The target is a bacterial DUF1684 domain-containing protein, and the starting design is a 71-residue minibinder. All structures and binding effects described here are computed, not measured.

Target: MRDLTLPRVASLHYFPTNSDWIIRARWQALPSPLQQPVDQKGGTTTTVTLTHTAHFTHAGHAVALLATHWKGGKPMFVIRDQTSGRETYAASRFLIGEDASDAEITLDFNRAFTPPCGFTDFAICPLPPRDNILPFRIEAGERLTAII

Starting design: SPHRRLIFEIEINIPESDFDAFLGEFRVLRQRGNRYTVRAKQGVILYLTVTRYIDPKTGRRRVNIIMRFYQ

Predicted starting complex, target first:
Amino acid sequence: MRDLTLPRVASLHYFPTNSDWIIRARWQALPSPLQQPVDQKGGTTTTVTLTHTAHFTHAGHAVALLATHWKGGKPMFVIRDQTSGRETYAASRFLIGEDASDAEITLDFNRAFTPPCGFTDFAICPLPPRDNILPFRIEAGERLTAII
Amino acid sequence: SPHRRLIFEIEINIPESDFDAFLGEFRVLRQRGNRYTVRAKQGVILYLTVTRYIDPKTGRRRVNIIMRFYQ
């Protein structure tokens, strides 16, 4: 069997795009900033200032994702789900929230990506807080592939 | 490519003695000077810019690596 090249190999690094995983979540500013502990790969713990959470419901689960990090003025969520350690990197995936208003934010899980720690042991990355460890499968975004 | 999107860009700084172990995590596809194109074990392509220097505070040889992933 000949290997299929380029376009097919590239698509195997991602779940098929699924519009059901583009979620317009409620964007909640906390009444006051909180100090949130964040574990890092390698065993250290740091503290971040938590100002917002993103809320949605999936498969009967009420989710309140903590926005523990910010990149380029956008919130970044460190998440784990039931694909972790199976189809996706075991420790976490990162998701950048888009198009935030006072009340809503877009969570496009098709854009969830493998953190640098998934590519090298020489990177130090945050781990998800408990609230960001989800009890369902997010079959969207970047995944690991066992081909070649 | 001008149509590719940067997913992440990170800095990794290590002792020079660790560079071979770091680079050994990848398959080097191309090297031009201090720039590497590598394939990670997940099959994705990463771009590395490698700068060697001597830490002025300790005198030890170090390597700074900028690692970029595009989609």
């Amino acid at each position: 069997m000949r290997d299929l090249t380029l376009p097919r190999v590239a698509s195997l690094h991602y779940f098929p795009t699924n519009s059901d995983w583009i979620i317009r979540a409620r964007w909640q500013a906390l009444p006051s900033p909180l100090q949130q502990p964040v574990d890092q790969k390698g065993g250290t713990t740091t503290t971040v200032t938590l100002t917002h959470t993103a809320h949605f419901t999936h498969a009967g689960h009420a989710v309140a994702l903590l926005a523990t990090h910010w990149k380029g003025g956008k919130p970044m969520f460190v998440i784990r789900d039931q694909t972790s350690g199976r189809e996706t990197y075991a420790a976490s995936r990162f998701l950048i929230g888009e198009d935030a208003s006072d009340a809503e934010i877009t969570l496009d899980f098709n854009r969830a990506f493998t953190p640098p720690c998934g590519f090298t042991d020489f990177a130090i990355c945050p781990l998800p807080p408990r609230d960001n460890i989800l009890p369902f499968r997010i079959e969207a975004g970047e995944r690991l592939t066992a081909i070649i | 490519s001008p149509h590719r999107r940067l997913i992440f860009e990170i800095e990794i700084n290590i002792p020079e003695s660790d560079f071979d172990a770091f680079l050994g995590e990848f398959r080097v596809l191309r090297q031009r000077g201090n720039r590497y194109t590598v394939r990670a074990k997940q099959g994705v392509i990463l771009y590395l810019t490698v700068t060697r220097y001597i830490d002025p505070k300790t005198g030890r040889r170090r390597v700074n690596i900028i690692m970029r992933f595009y989609q």

The binder lays its strands and a helix against a largely loop-built stretch of the target. On its first strand, I7, F8 and I10 cover target F113, P116 and F119. Binder I12, I14, D18 and F22 surround target F122, while E25 hydrogen-bonds to target T120 and D121. Binder Q42, V44 and L46 also meet target F119, and M67, F69 and Q71 reach target T120, E142 and Y14, respectively. Each variant is compared with the template, the best design up to that point.

## Variant 1: I7M

Binder I7, on the first strand, packs against target F113. The I7M variant is predicted to be the weaker binder. Methionine still reaches F113, so the contacts alone do not explain the loss, though a flexible chain may fit the ring less snugly than branched isoleucine.

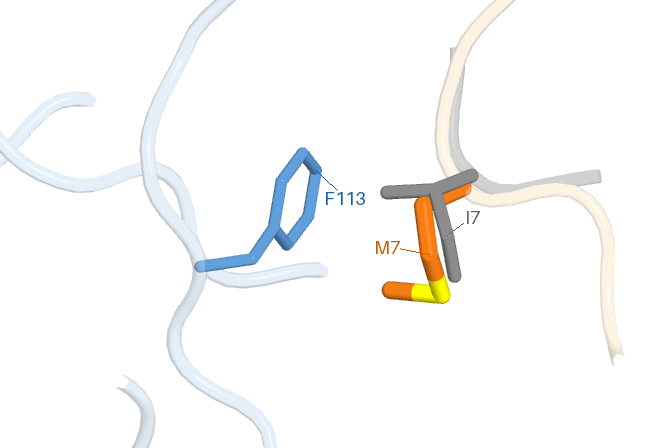
I7M beside target F113, with the old side chain in gray, the new one in orange and target residues in blue. These views use one predicted model apiece and draw its polar contacts as dashes; the discussion ignores those that don't recur across predictions.

## Variant 2: F22M and F26W

Binder F22, in the helix, rests on target F122, and loop residue F26 grazes target F119 and T120. Introducing F22M and F26W is expected to lower binding sharply. The variant has no reliable docked arrangement. Loss of ring-to-ring packing or crowding by tryptophan could be responsible, but the two effects cannot be separated.

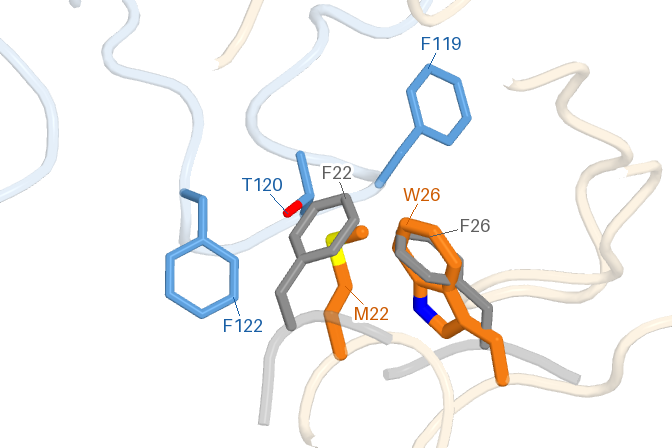
F22M and F26W with target F119, T120 and F122.

## Variant 3: R5I

Binder R5 lies in a loop near target R111, which is also positively charged. With R5I, predicted affinity holds about level. Isoleucine makes no lasting contact with the target, which suggests that the neighboring charges cost little. R5 stays in the template.

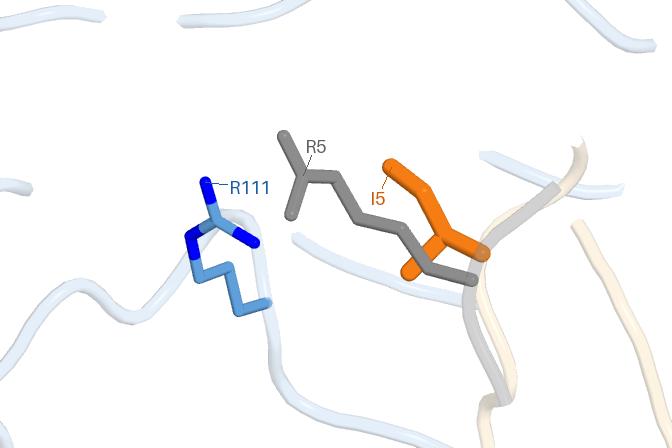
R5I near target R111.

## Variant 4: Q42N

Binder Q42, in a loop, hydrogen-bonds through its backbone to target H13, bonds to the backbone of target G118, and packs on target F119 and L144. Carrying Q42N, the binder is predicted to be little different from the template. The shorter asparagine only brushes target H13, F119, E142, R143 and T145, and binder R5 now lies near the like-charged target K74. The glutamine's bonds appear dispensable, although Q42 is kept.

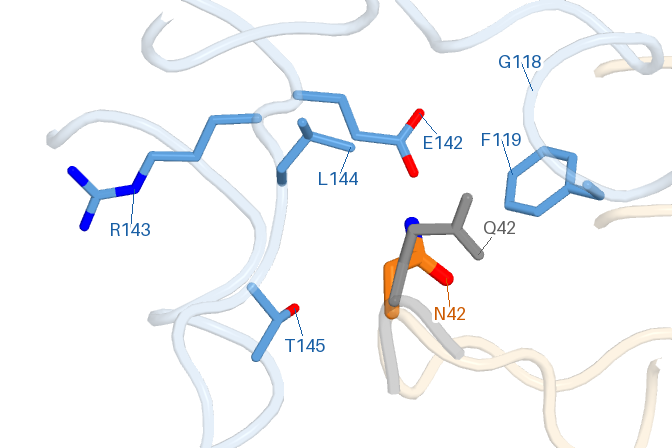
Q42N with target G118, F119, E142, R143, L144 and T145.

## Variant 5: I14M

Binder I14, on the first strand, is part of the cluster around target F122. The computed affinity conferred by I14M trails that of the template by a wide margin. No dependable pose emerges. Since methionine is also hydrophobic, the position may depend on isoleucine's shape, either to cradle F122 or to support the binder's fold.

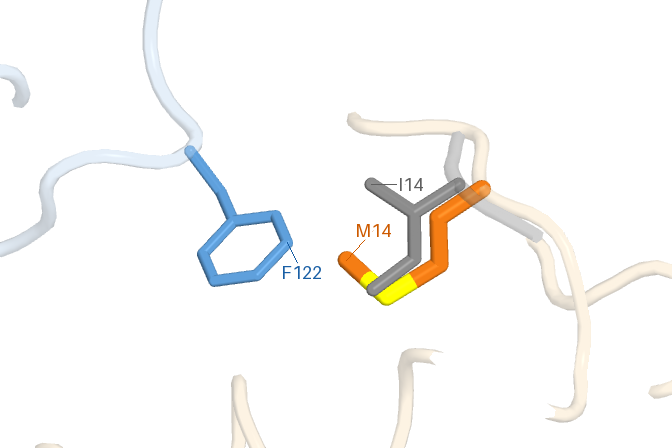
I14M beside target F122.

## Variant 6: I10W and E25T

Binder I10 packs on target P116. Helix residue E25 hydrogen-bonds to target T120 and the backbone of D121, and packs on T120 and F122. All told, the I10W and E25T variant is modelled to bind much more weakly.

The binder shifts, with W10 contacting target K71, F94, P116, C125 and P126, and T25 only skimming T120. Binder I12, A21 and F22 pick up target A123, F122 and T120, respectively, while binder M67 and F69 lose target T120 and E142. The bulky tryptophan, the lost glutamate bonds or both could account for the decline.

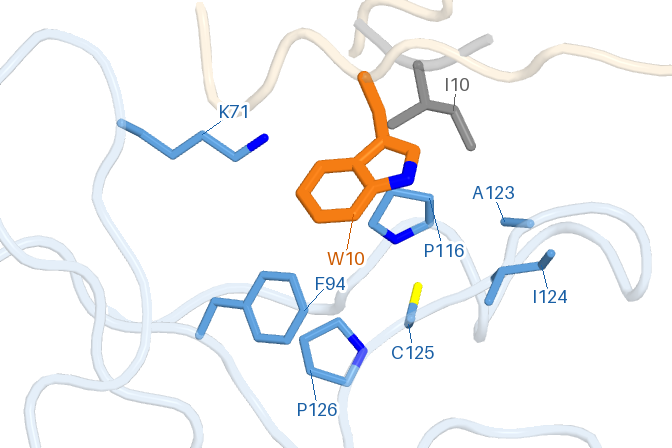
I10W with target K71, F94, P116, A123, I124, C125 and P126.

## Variant 7: E25M

This mutation changes binder E25 alone, which bonds to target T120 and D121 despite sharing the aspartate's negative charge. The E25M variant is predicted to be by far the weaker binder. It cannot be placed on the target with confidence. Methionine offers similar length but no carboxylate, so the hydrogen bonds probably matter more than any repulsion.

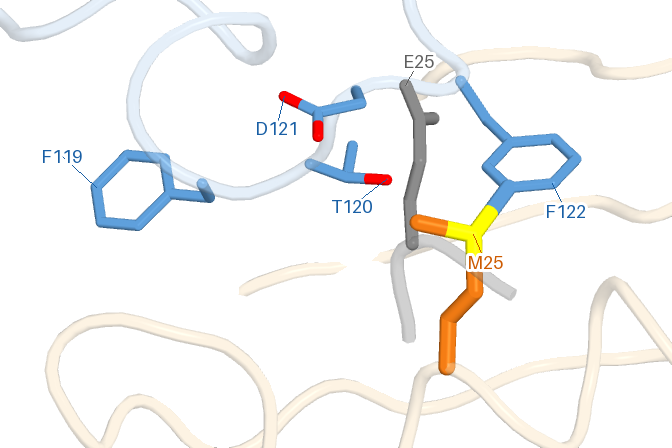
E25M with target F119, T120, D121 and F122.

## Variant 8: E25K

Here a positive side chain replaces binder E25, next to target T120 and the acidic D121. Introducing E25K is expected to lower binding greatly. Again no reliable pose is found. Lysine could complement the charge of D121, but it cannot accept hydrogen bonds. The threonine, methionine and lysine variants are all consistent with a need for an acceptor with glutamate's reach.

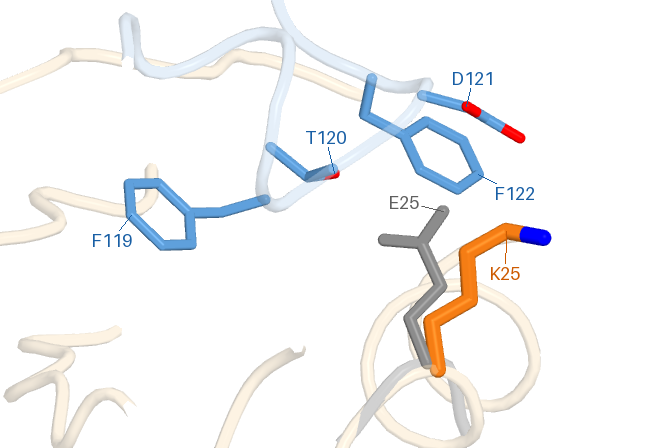
E25K overlaid on the template's pose, with target F119, T120, D121 and F122.

## Variant 9: I10T

Binder I10, the strand residue against target P116, is now mutated on its own. As a result of I10T, predicted affinity increases, and this variant becomes the template. Threonine keeps the P116 contact, binder A21 gains target F122, and the backbone bond from binder Q42 to target H13 is lost. A smaller residue that is still branched, and thus suited to a strand, may let the binder settle more closely around F122.

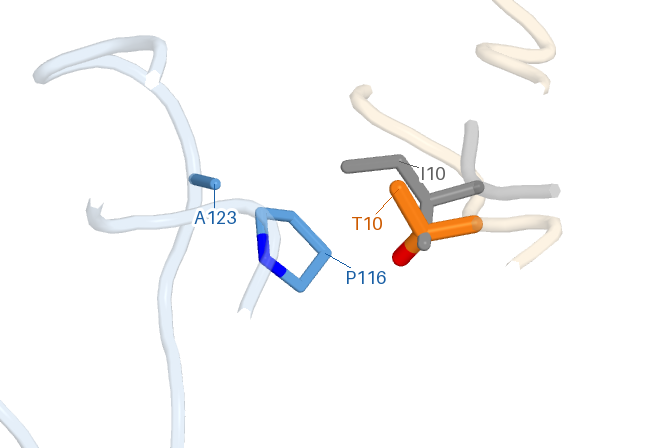
I10T with target P116 and A123.

## Variant 10: E11I and A40S

Binder E11, on the first strand, has no persistent target contact, while A40, on the third, packs on target F119. Carrying E11I and A40S, the binder is predicted to be stronger than the template, and both mutations are carried forward. I11 also makes no steady contact, and S40 touches F119 only lightly, so the contacts do not explain the gain. Isoleucine may stabilize the strand, but neither mutation can be credited alone.

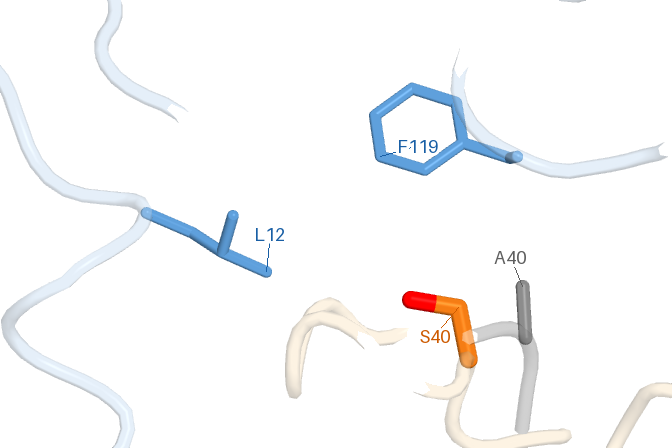
A40S with target L12 and F119.

## Variant 11: R39Y

Binder R39, on the third strand, makes only glancing contact with target V9. The computed affinity conferred by R39Y roughly equals that of the template. Tyrosine packs on target L6, and binder M67 gains target P116. Added packing at this edge seems to contribute little, and the mutation is not retained.

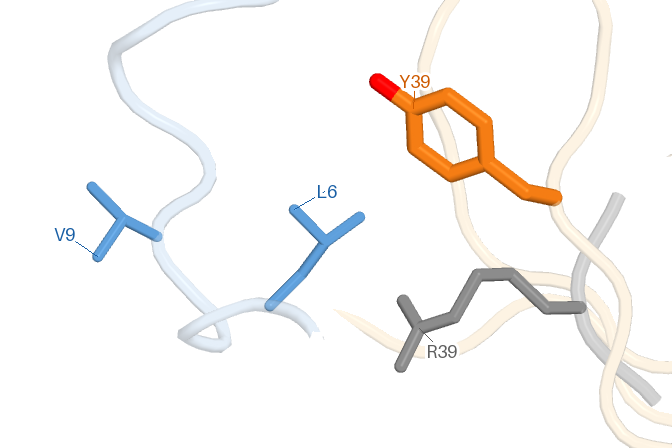
R39Y with target L6 and V9.

## Variant 12: I7V and F22Y

Binder I7 and F22 sit against target F113 and F122, respectively. Overall, the I7V and F22Y variant is modelled to bind far more weakly. Its placement on the target is uncertain. Valine may fall short of F113, or the tyrosine hydroxyl may disrupt the nonpolar cluster at F122, but this pairing does not show which.

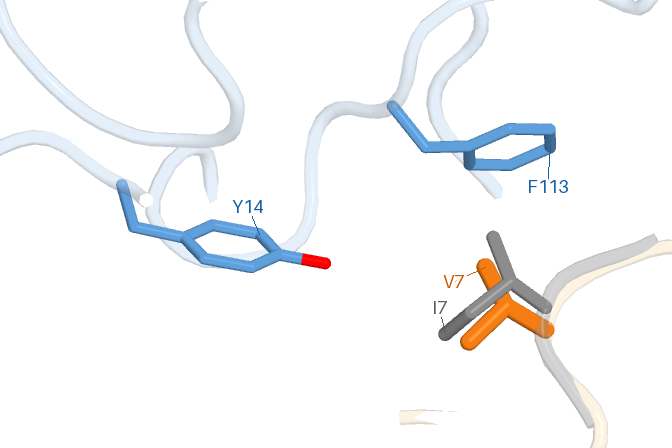
I7V overlaid on the template's pose, with target Y14 and F113.

## Variant 13: I12V

In the template, binder I12 on the first strand packs on target F122 and A123. The I12V variant is predicted to be a much weaker binder. Valine retains F122 but no longer reaches A123, and a new contact between binder M67 and target P116 does not compensate. Removing one methylene group probably loosens a tightly filled site.

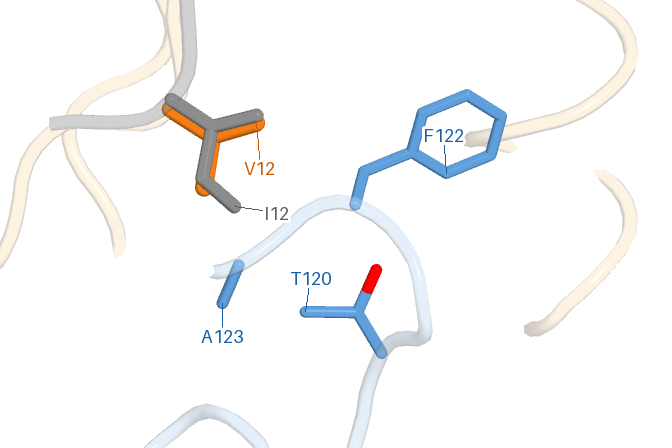
I12V with target T120, F122 and A123.

## Variant 14: I7Y

This mutation puts an aromatic ring in place of binder I7, the neighbor of target F113. Introducing I7Y is expected to lower binding. Tyrosine finds no stable contact and the binder shifts, so that its L6 takes over target F113. Binder F8 trades target F119 for K71 and F94, and binder F69 loses target E142. Together with the earlier mutations here, this suggests a space matched to isoleucine's size and shape.

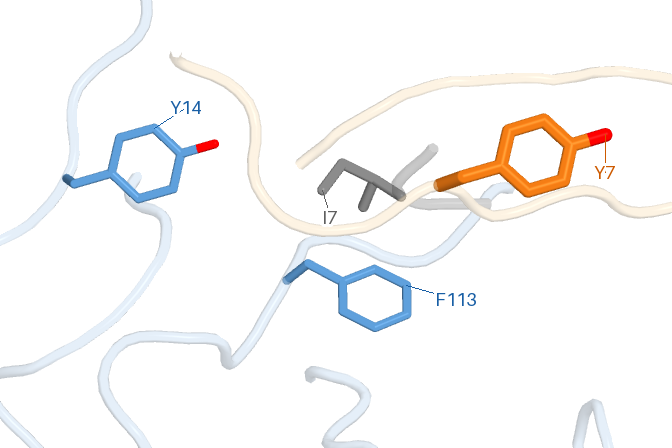
I7Y with target Y14 and F113.

## Variant 15: F69R

Binder F69, on the fifth strand, packs against the acidic target residue E142. With F69R, predicted affinity increases, and the variant becomes the template. Arginine forms a salt bridge with E142 and packs on target F119, while binder Q71 no longer packs on target Y14. Arginine likely suits this spot because its charged tip pairs with the carboxylate while its long chain still offers packing surface.

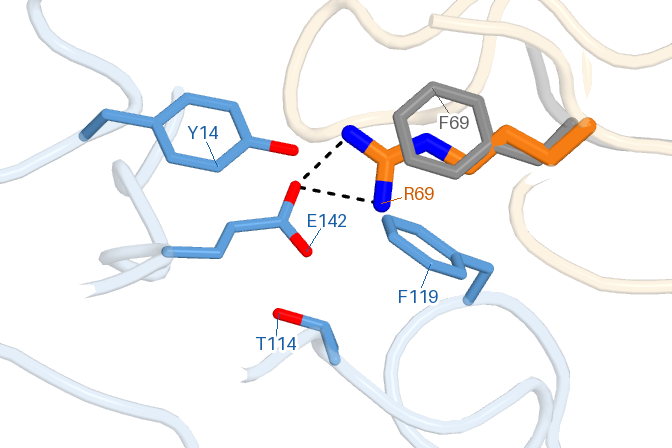
F69R with target Y14, T114, F119 and E142.

## Variant 16: Q31R

Binder Q31, on the second strand, has no regular contact with the target. Carrying Q31R, the binder is predicted to perform about as the template does. Arginine makes no steady contact either, so the added charge presumably has no partner. The template is unchanged.

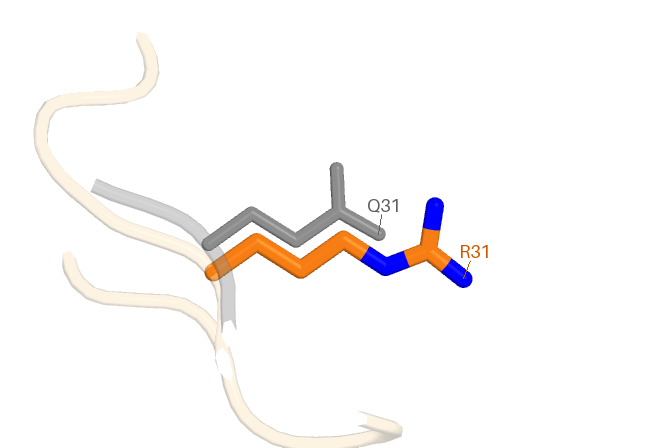
Q31R, with no target residue close enough to be drawn.

## The final design and the target's preferences

The best design is variant 15, which carries I10T, E11I, A40S and F69R. It is predicted to bind far more strongly than the starting design, with a confidently modelled interface.

Final design: SPHRRLIFETIINIPESDFDAFLGEFRVLRQRGNRYTVRSKQGVILYLTVTRYIDPKTGRRRVNIIMRRYQ

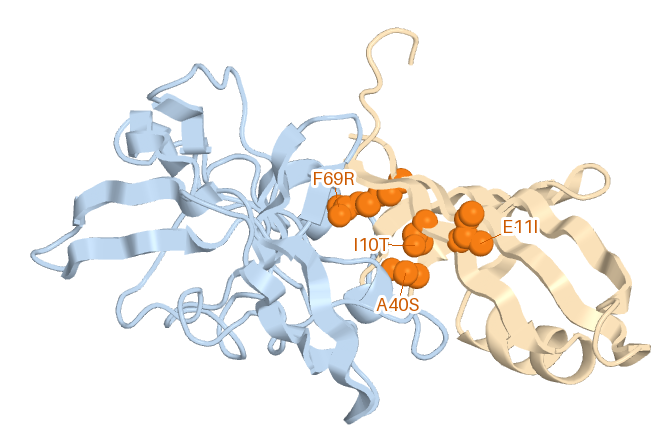
The final complex, with the target in pale blue, the binder in pale orange and side chains that differ from the start as orange spheres.

The predictions favor closely fitted nonpolar side chains around the target's phenylalanines. Target F122 is best served by isoleucine at binder positions 12 and 14, probably with F22, although that residue is only mutated in pairs. Target F113 prefers isoleucine at binder position 7. Binder F8, V44 and L46 cover target F119 but are untested.

Among polar residues, the predictions favor glutamate at binder position 25 to bond with target T120 and the D121 backbone, arginine at 69 opposite target E142, and a small threonine at 10 against target P116. Binder I11 and S40 help as a pair, while positions 5, 31, 39 and 42 tolerate the mutations tried without gain. The changes to avoid, on these predictions, are shortening or reshaping the isoleucines that face F113 and F122, placing bulky rings at position 7 and possibly 10, and giving up the hydrogen bonds of E25 to relieve its apparent charge conflict.